# Designing a minibinder against UPF0145 protein YjfJ

Target sequence: MEEILIVTTNEVAGYRITEVYGEVFGLTTRSRNLFSSAGQQMKTVVGGEINGYTKLQHETRETSIDRMREEAKAKGANAIVAMRFDSSTFQNIDSVAAYGTAVKIEKI

Starting binder: RRRFRRAFKIIRKFLKKLSEKGADDADSVKDFAAEFAREFAAENGNHDDDLADFINALRSDDDLDFDDIATLLFRWLFRALAKLDQ

All structures and binding outcomes here are computed by a model, not measured.

## Round 1

Problem: What happens when the starting binder takes L18F, D24N and F74W?

Solution: It is less likely to bind, by the model. Binder Phe74, on helix 4, rests against target Phe25 and Leu27, while binder Leu18 and Asp24 only graze the loop around target Leu34. Larger rings may crowd the interface, but the variant cannot be placed reliably, so the cause stays open.

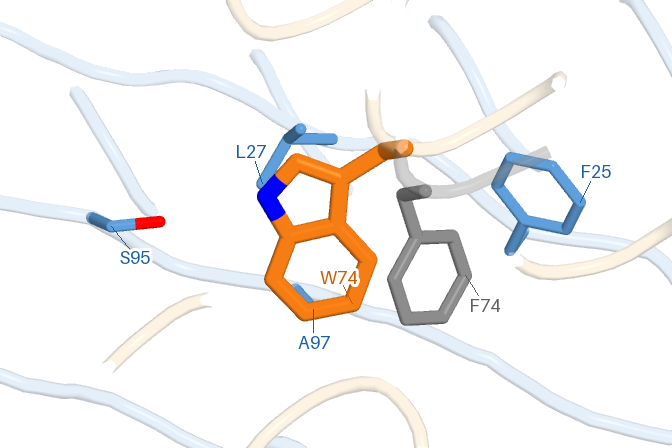
F74W near target Phe25 and Leu27, with the old side chain gray, the new one orange and target residues blue. The close-ups each come from a single predicted structure, whose polar contacts are dashed; some don't hold up in repeat predictions, and the text doesn't count them.

## Round 2

Problem: How do R1N, F4M and A70M affect the binder?

Solution: The calculation is indifferent, so the starting design remains the baseline. Binder Asn1 gains a hydrogen bond to target Glu23, and Met70 reaches target Thr29. On helix 1, Met4 keeps the phenylalanine's contacts with target Phe25 and Tyr99 but loses Glu23. Gains and losses may cancel.

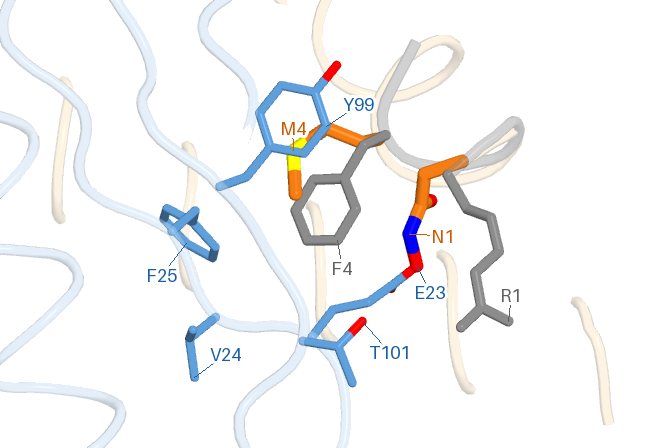
F4M and R1N near target Glu23, Phe25 and Tyr99.

## Round 3

Problem: What follows from L15V, F66Y and F74L?

Solution: The set is computed to be unfavorable. In the baseline, binder Leu15 and Phe66 both meet target Thr29 and Ile93, and Phe66 also touches target Leu34 and Phe35. Shrinking two nonpolar side chains and adding a hydroxyl to a third could spoil the fit, though no dependable pose is available to confirm this.

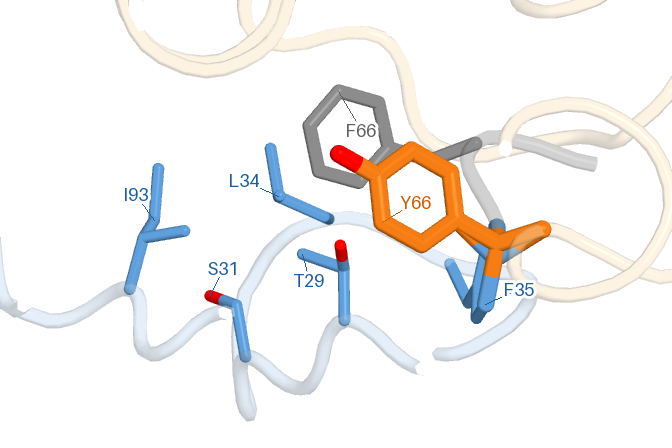
F66Y near target Thr29, Leu34, Phe35 and Ile93.

## Round 4

Problem: What does I11F do on helix 1?

Solution: The modelled interaction gets stronger, and this becomes the baseline. Binder Ile11 has no consistent partner, whereas Phe11 reaches target Leu27, probably burying more of that nonpolar side chain. Neighbors adjust too: binder Phe4 trades target Glu23 for Ala97, Phe8 leaves target Ser95, and Ala70 settles against target Thr29.

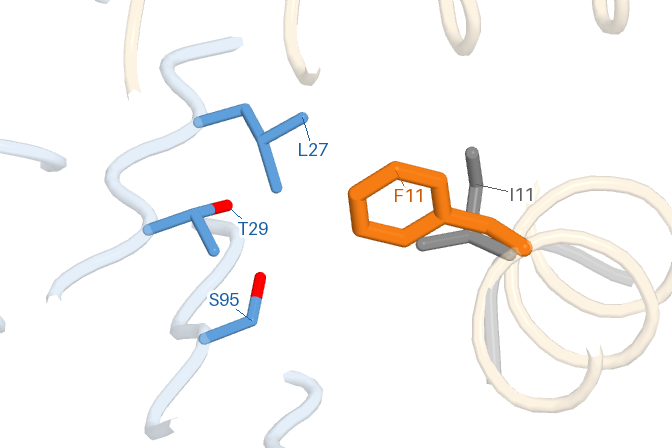
I11F near target Leu27, Thr29 and Ser95.

## Round 5

Problem: How does the charge reversal R12E fare?

Solution: It is predicted to be tolerated, without gain, and is not kept. Binder Arg12 lies against target Ser88. Glutamate holds that contact, adds a hydrogen bond to it and touches target Phe90. Either charge appears acceptable beside these uncharged residues.

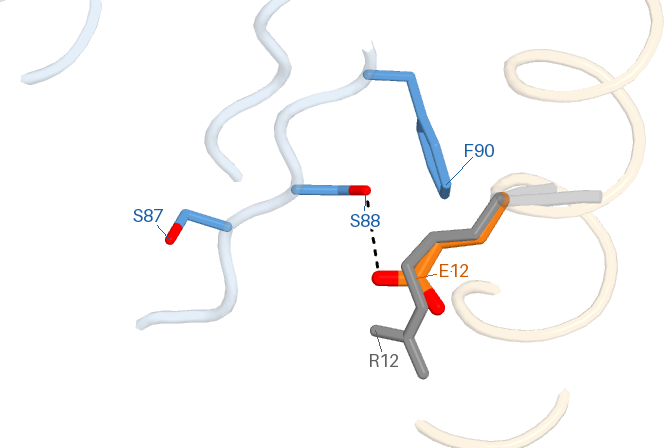
R12E near target Ser88 and Phe90.

## Round 6

Problem: What comes of combining F4M, A23I and T71R?

Solution: The calculation favors the combination, which is carried forward. On helix 4, binder Thr71 only brushes target Leu27. The longer Arg71 lies along it, hydrogen-bonds to its backbone and contacts target Arg67 despite their like charges. Binder Met4 exchanges target Ala97 for Glu23, Ile23 finds no lasting partner, and Ala26 and Phe66 lose target Phe35. This round alone cannot apportion the credit.

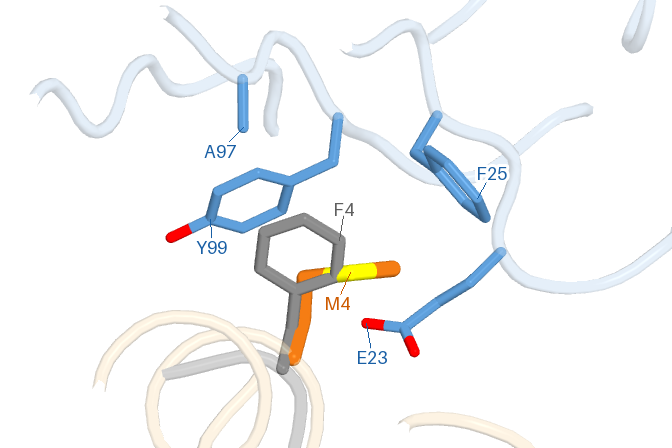
F4M near target Glu23, Phe25, Ala97 and Tyr99.

## Round 7

Problem: What is the effect of R71T by itself?

Solution: The modelled interaction gets weaker, so the arginine stays. Threonine loses the backbone hydrogen bond and scarcely reaches target Leu27 or Arg67. This isolates a contribution from binder Arg71, whose reach and hydrogen bonding apparently outweigh any repulsion.

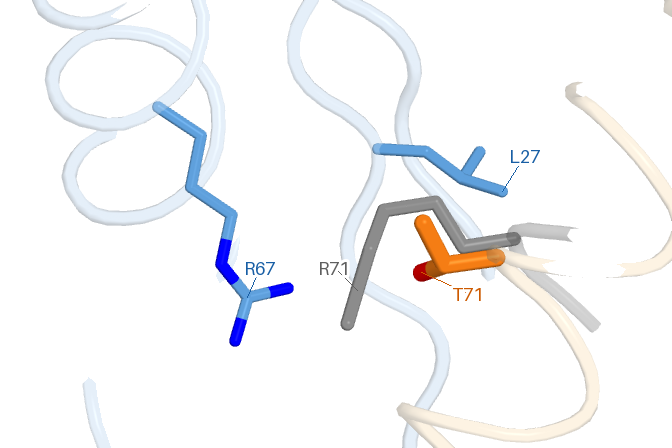
R71T near target Leu27 and Arg67.

## Round 8

Problem: How does the baseline respond to R12V, L15V and D67Q?

Solution: It becomes far less likely to bind, by the model. Binder Asp67, on helix 4, forms salt bridges with target Arg30 and Arg67. Neutral glutamine hydrogen-bonds to target Arg67 and keeps the bond to the Thr29 backbone, but cannot pair charges. Both valines retain their predecessors' partners, making the lost salt bridges a plausible, unproven cause.

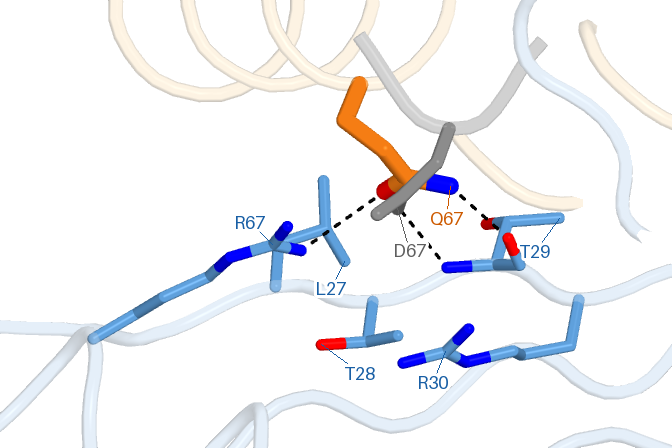
D67Q near target Thr29, Arg30 and Arg67.

## Round 9

Problem: What do I23Y, D24T and R71E bring?

Solution: They are predicted to be very damaging. Glutamate might seem a natural partner for target Arg67, yet binder Glu71 hardly touches it and loses the arginine's hold on target Leu27. Binder Phe8 also leaves Leu27. The loop residues Tyr23 and Thr24 make little or no contact, so suspicion falls mainly on position 71.

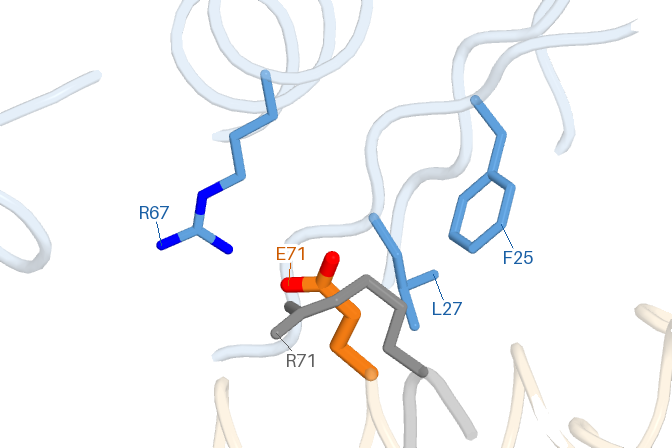
R71E near target Phe25, Leu27 and Arg67.

## Round 10

Problem: What happens with F74K alone?

Solution: The calculation strongly disfavors it, and yields no trustworthy pose. Binder Phe74 covers target Phe25 and Leu27. Lysine removes the ring and brings a charge to this nonpolar patch, where shedding water would presumably be costly.

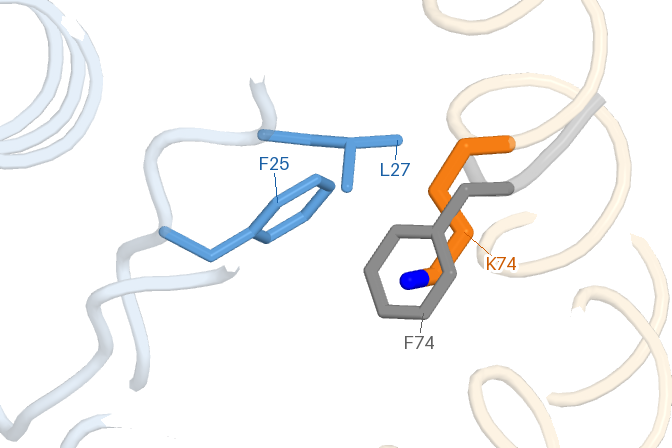
F74K near target Phe25 and Leu27.

## Round 11

Problem: How do M4N, F8L and R71K fare together?

Solution: They are computed to be highly unfavorable. Binder Phe8 spans target Leu27, Asp86, Ser87, Ser88 and Ala97, a broad surface for leucine to cover. Asn4 is shorter and more polar than methionine, and Lys71 keeps arginine's charge with fewer hydrogen-bond donors. With the variant's placement uncertain, any of these could matter.

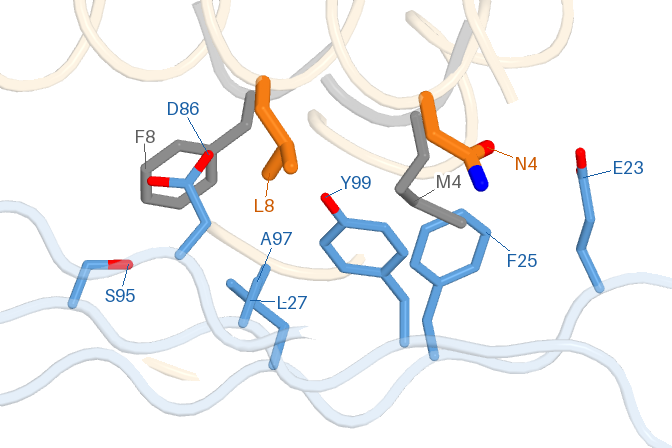
F8L and M4N near target Phe25, Leu27, Asp86 and Tyr99.

## Round 12

Problem: What results from R1S, R75G and F78V?

Solution: The set is predicted to be advantageous and becomes the baseline. Binder Ser1 replaces a salt bridge to target Glu23 with a backbone hydrogen bond. On helix 4, Gly75 gives up a salt bridge to target Glu71 and most contact with target Phe25, while Val78 leaves Glu23.

These losses do not explain the gain. Elsewhere, however, binder Ala26, Val29 and Phe66 now contact target Phe35, so the smaller side chains may let the binder settle against that loop.

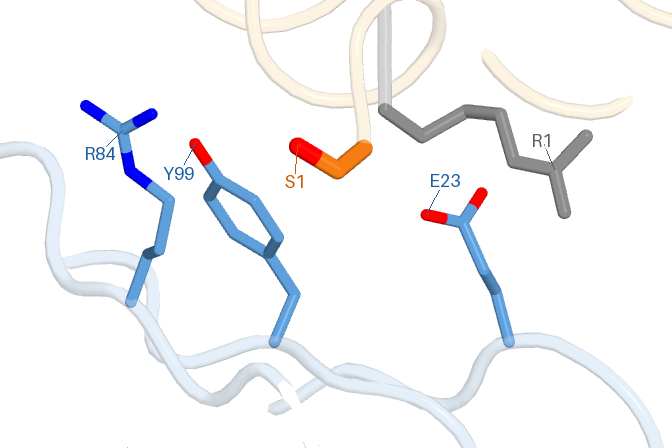
R1S near target Glu23, Arg84 and Tyr99.

## Round 13

Problem: What does the loop substitution D25T do?

Solution: It is computed to be neutral and is set aside. Aspartate and threonine both just skim target Phe35, suggesting that this binder position contributes little.

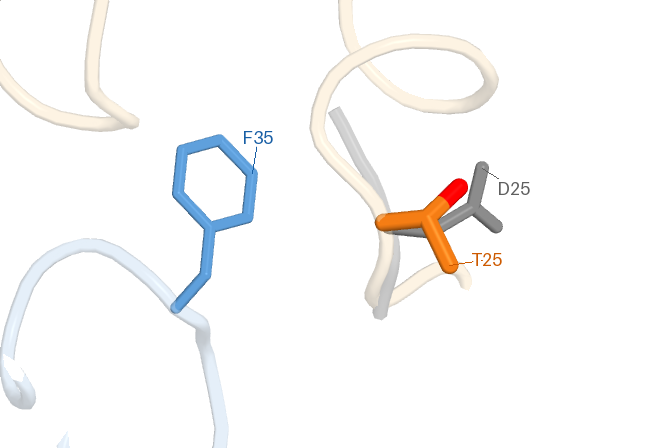
D25T near target Phe35.

## Round 14

Problem: How does F8M change the picture?

Solution: The modelled interaction weakens. Binder Met8 keeps target Asp86 but loses Leu27, Ser87, Ser88 and Ala97. A new salt bridge from binder Arg12 to Asp86 does not compensate. The flat ring seems to cover these strands better than a flexible chain, which also fits the round containing F8L.

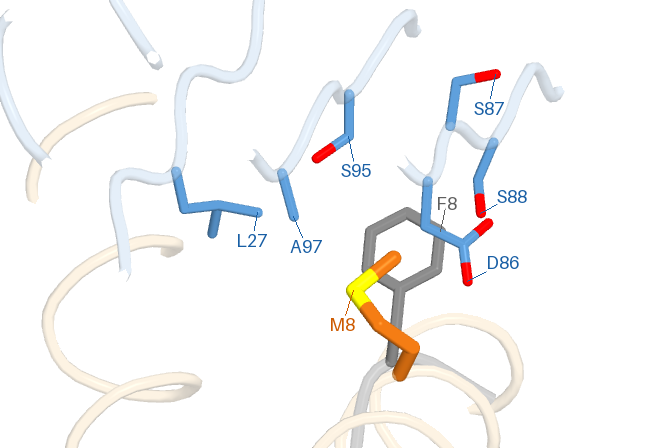
F8M near target Leu27, Asp86, Ser88 and Ala97.

## Round 15

Problem: What is the outcome of M4W, R5E and F11Q?

Solution: The binder is much less likely to bind, by the model. Binder Trp4 hydrogen-bonds to target Glu23 but loses Phe25. Glu5 removes a like-charge pairing with target Arg84 and hydrogen-bonds to target Tyr99. Gln11 almost loses target Leu27. The new polar bonds apparently cannot replace the nonpolar contacts.

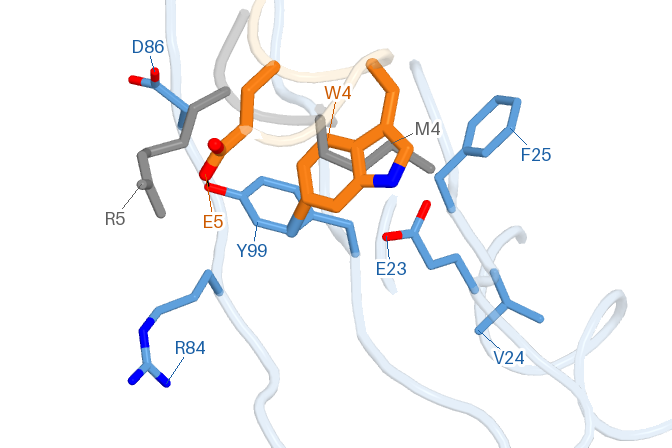
M4W and R5E near target Glu23, Phe25, Arg84 and Tyr99.

## Round 16

Problem: What do D25T, A26I and I69V achieve?

Solution: The prediction is essentially unchanged, and the baseline stays. On helix 2, binder position 26 moves from target Phe35 to Ser37 and gains a backbone hydrogen bond with Ser36. Binder Thr25 and Val69 contribute little contact. Elsewhere, binder Phe66 loses target Leu34, while Arg71 regains its bond to the target Leu27 backbone, absent in this baseline. The exchanges seem to balance.

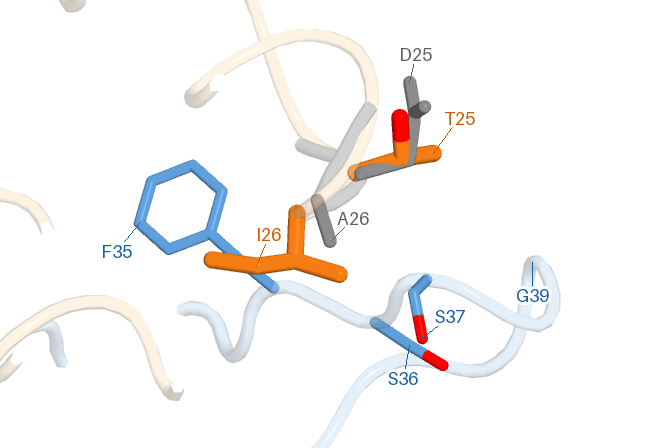
A26I and D25T near target Phe35, Ser36 and Ser37.

## Round 17

Problem: How do D24N, L64F and R71M work out?

Solution: They are disfavored by the calculation. Binder Met71 still touches target Arg67 but loses Leu27, as threonine and glutamate largely do, a likely reason for the decline. In the binder's loops, Asn24 gains target Leu34, while Phe64 loses leucine's faint contact with target Phe35.

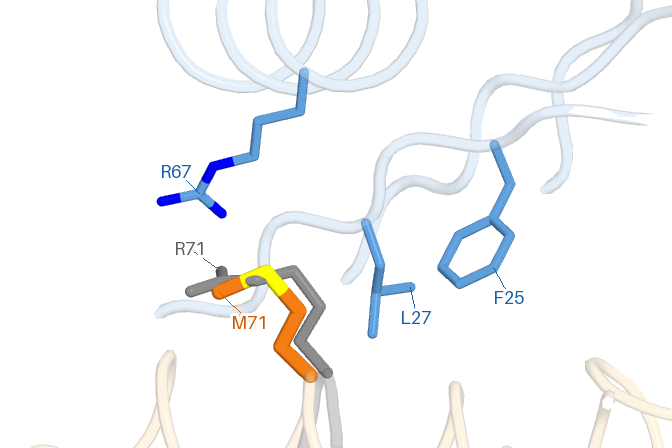
R71M near target Phe25, Leu27 and Arg67.

## Round 18

Problem: What follows from M4F, R5Q and F74R?

Solution: The modelled interaction gets much weaker. Binder Arg74 keeps target Leu27 and hydrogen-bonds to Thr29 and the Thr28 backbone, but abandons Phe25. Binder Phe4 adds target Leu27 and Ala97, just as Phe8 loses both along with Ser87. Gln5 only grazes target Asp86. A charge at position 74 is again suspect, though not isolated here.

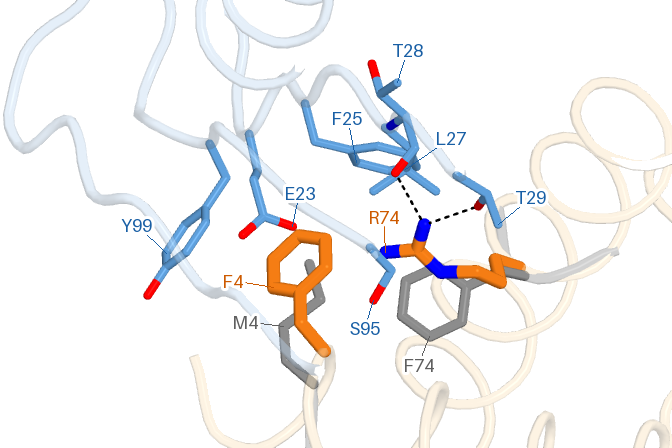
M4F and F74R near target Phe25, Leu27, Thr29 and Tyr99, with the old binder laid onto the new pose.

## Round 19

Problem: What happens with R3N, M4W and D24V?

Solution: The set is predicted to be severely damaging. Binder Trp4 keeps methionine's partners, target Glu23, Phe25 and Tyr99, and adds a hydrogen bond to Glu23. Positions 3 and 24 make marginal contact at most, before or after. The contacts leave the drop unexplained, although both Trp4 variants fare poorly.

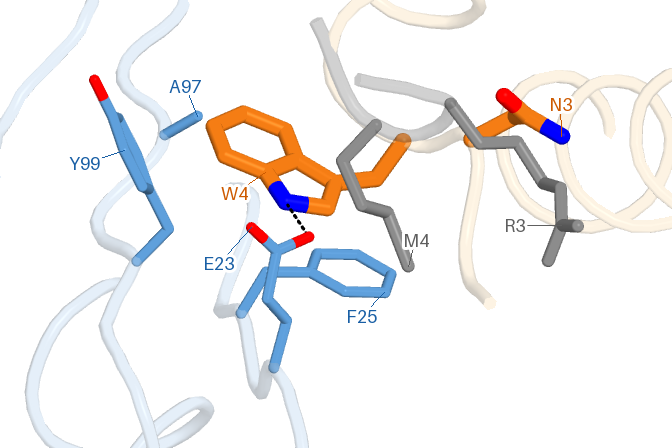
M4W and R3N near target Glu23, Phe25 and Tyr99, with the old binder laid onto the new pose.

## The resulting design

The best design comes from round 12 and carries R1S, F4M, I11F, A23I, T71R, R75G and F78V. By the model, it is far more likely to bind than the starting binder, and its interface is confidently predicted.

Final binder: SRRMRRAFKIFRKFLKKLSEKGIDDADSVKDFAAEFAREFAAENGNHDDDLADFINALRSDDDLDFDDIARLLFGWLVRALAKLDQ

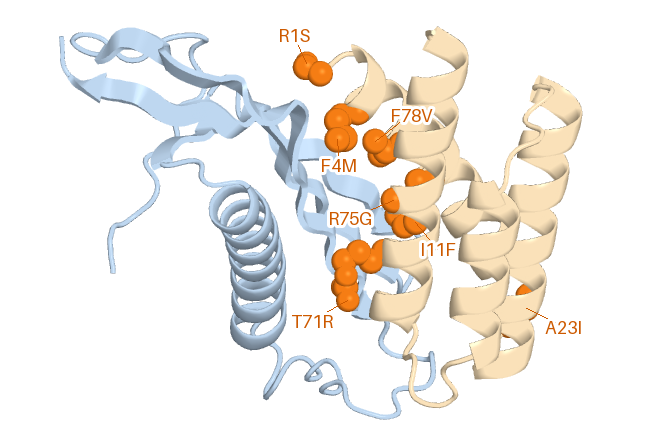
The final complex, with the target pale blue, the binder pale orange and side chains that differ from the start as orange spheres.

## What this target wants

The predictions favor nonpolar coverage of the target's strands around Phe25 and Leu27, with phenylalanine at binder positions 8, 11 and 74. Single substitutions support each choice. They also favor arginine at binder position 71, reaching target Leu27 even beside a like charge.

Evidence from combined substitutions is less direct. It supports binder Asp67 paired with target Arg67, Met4 against target Phe25 and Tyr99, Leu15 against target Phe90 and Ile93, and Phe66 against the loop at target Leu34 and Phe35. Smaller residues at binder positions 1, 75 and 78 are favored as a group, while positions 12 and 25 tolerate the single changes tried.

The calculations argue against a charge at position 74, losing the ring at position 8 and, more tentatively, tryptophan at position 4. Extra hydrogen bonds do not appear to make up for uncovering the nonpolar patch.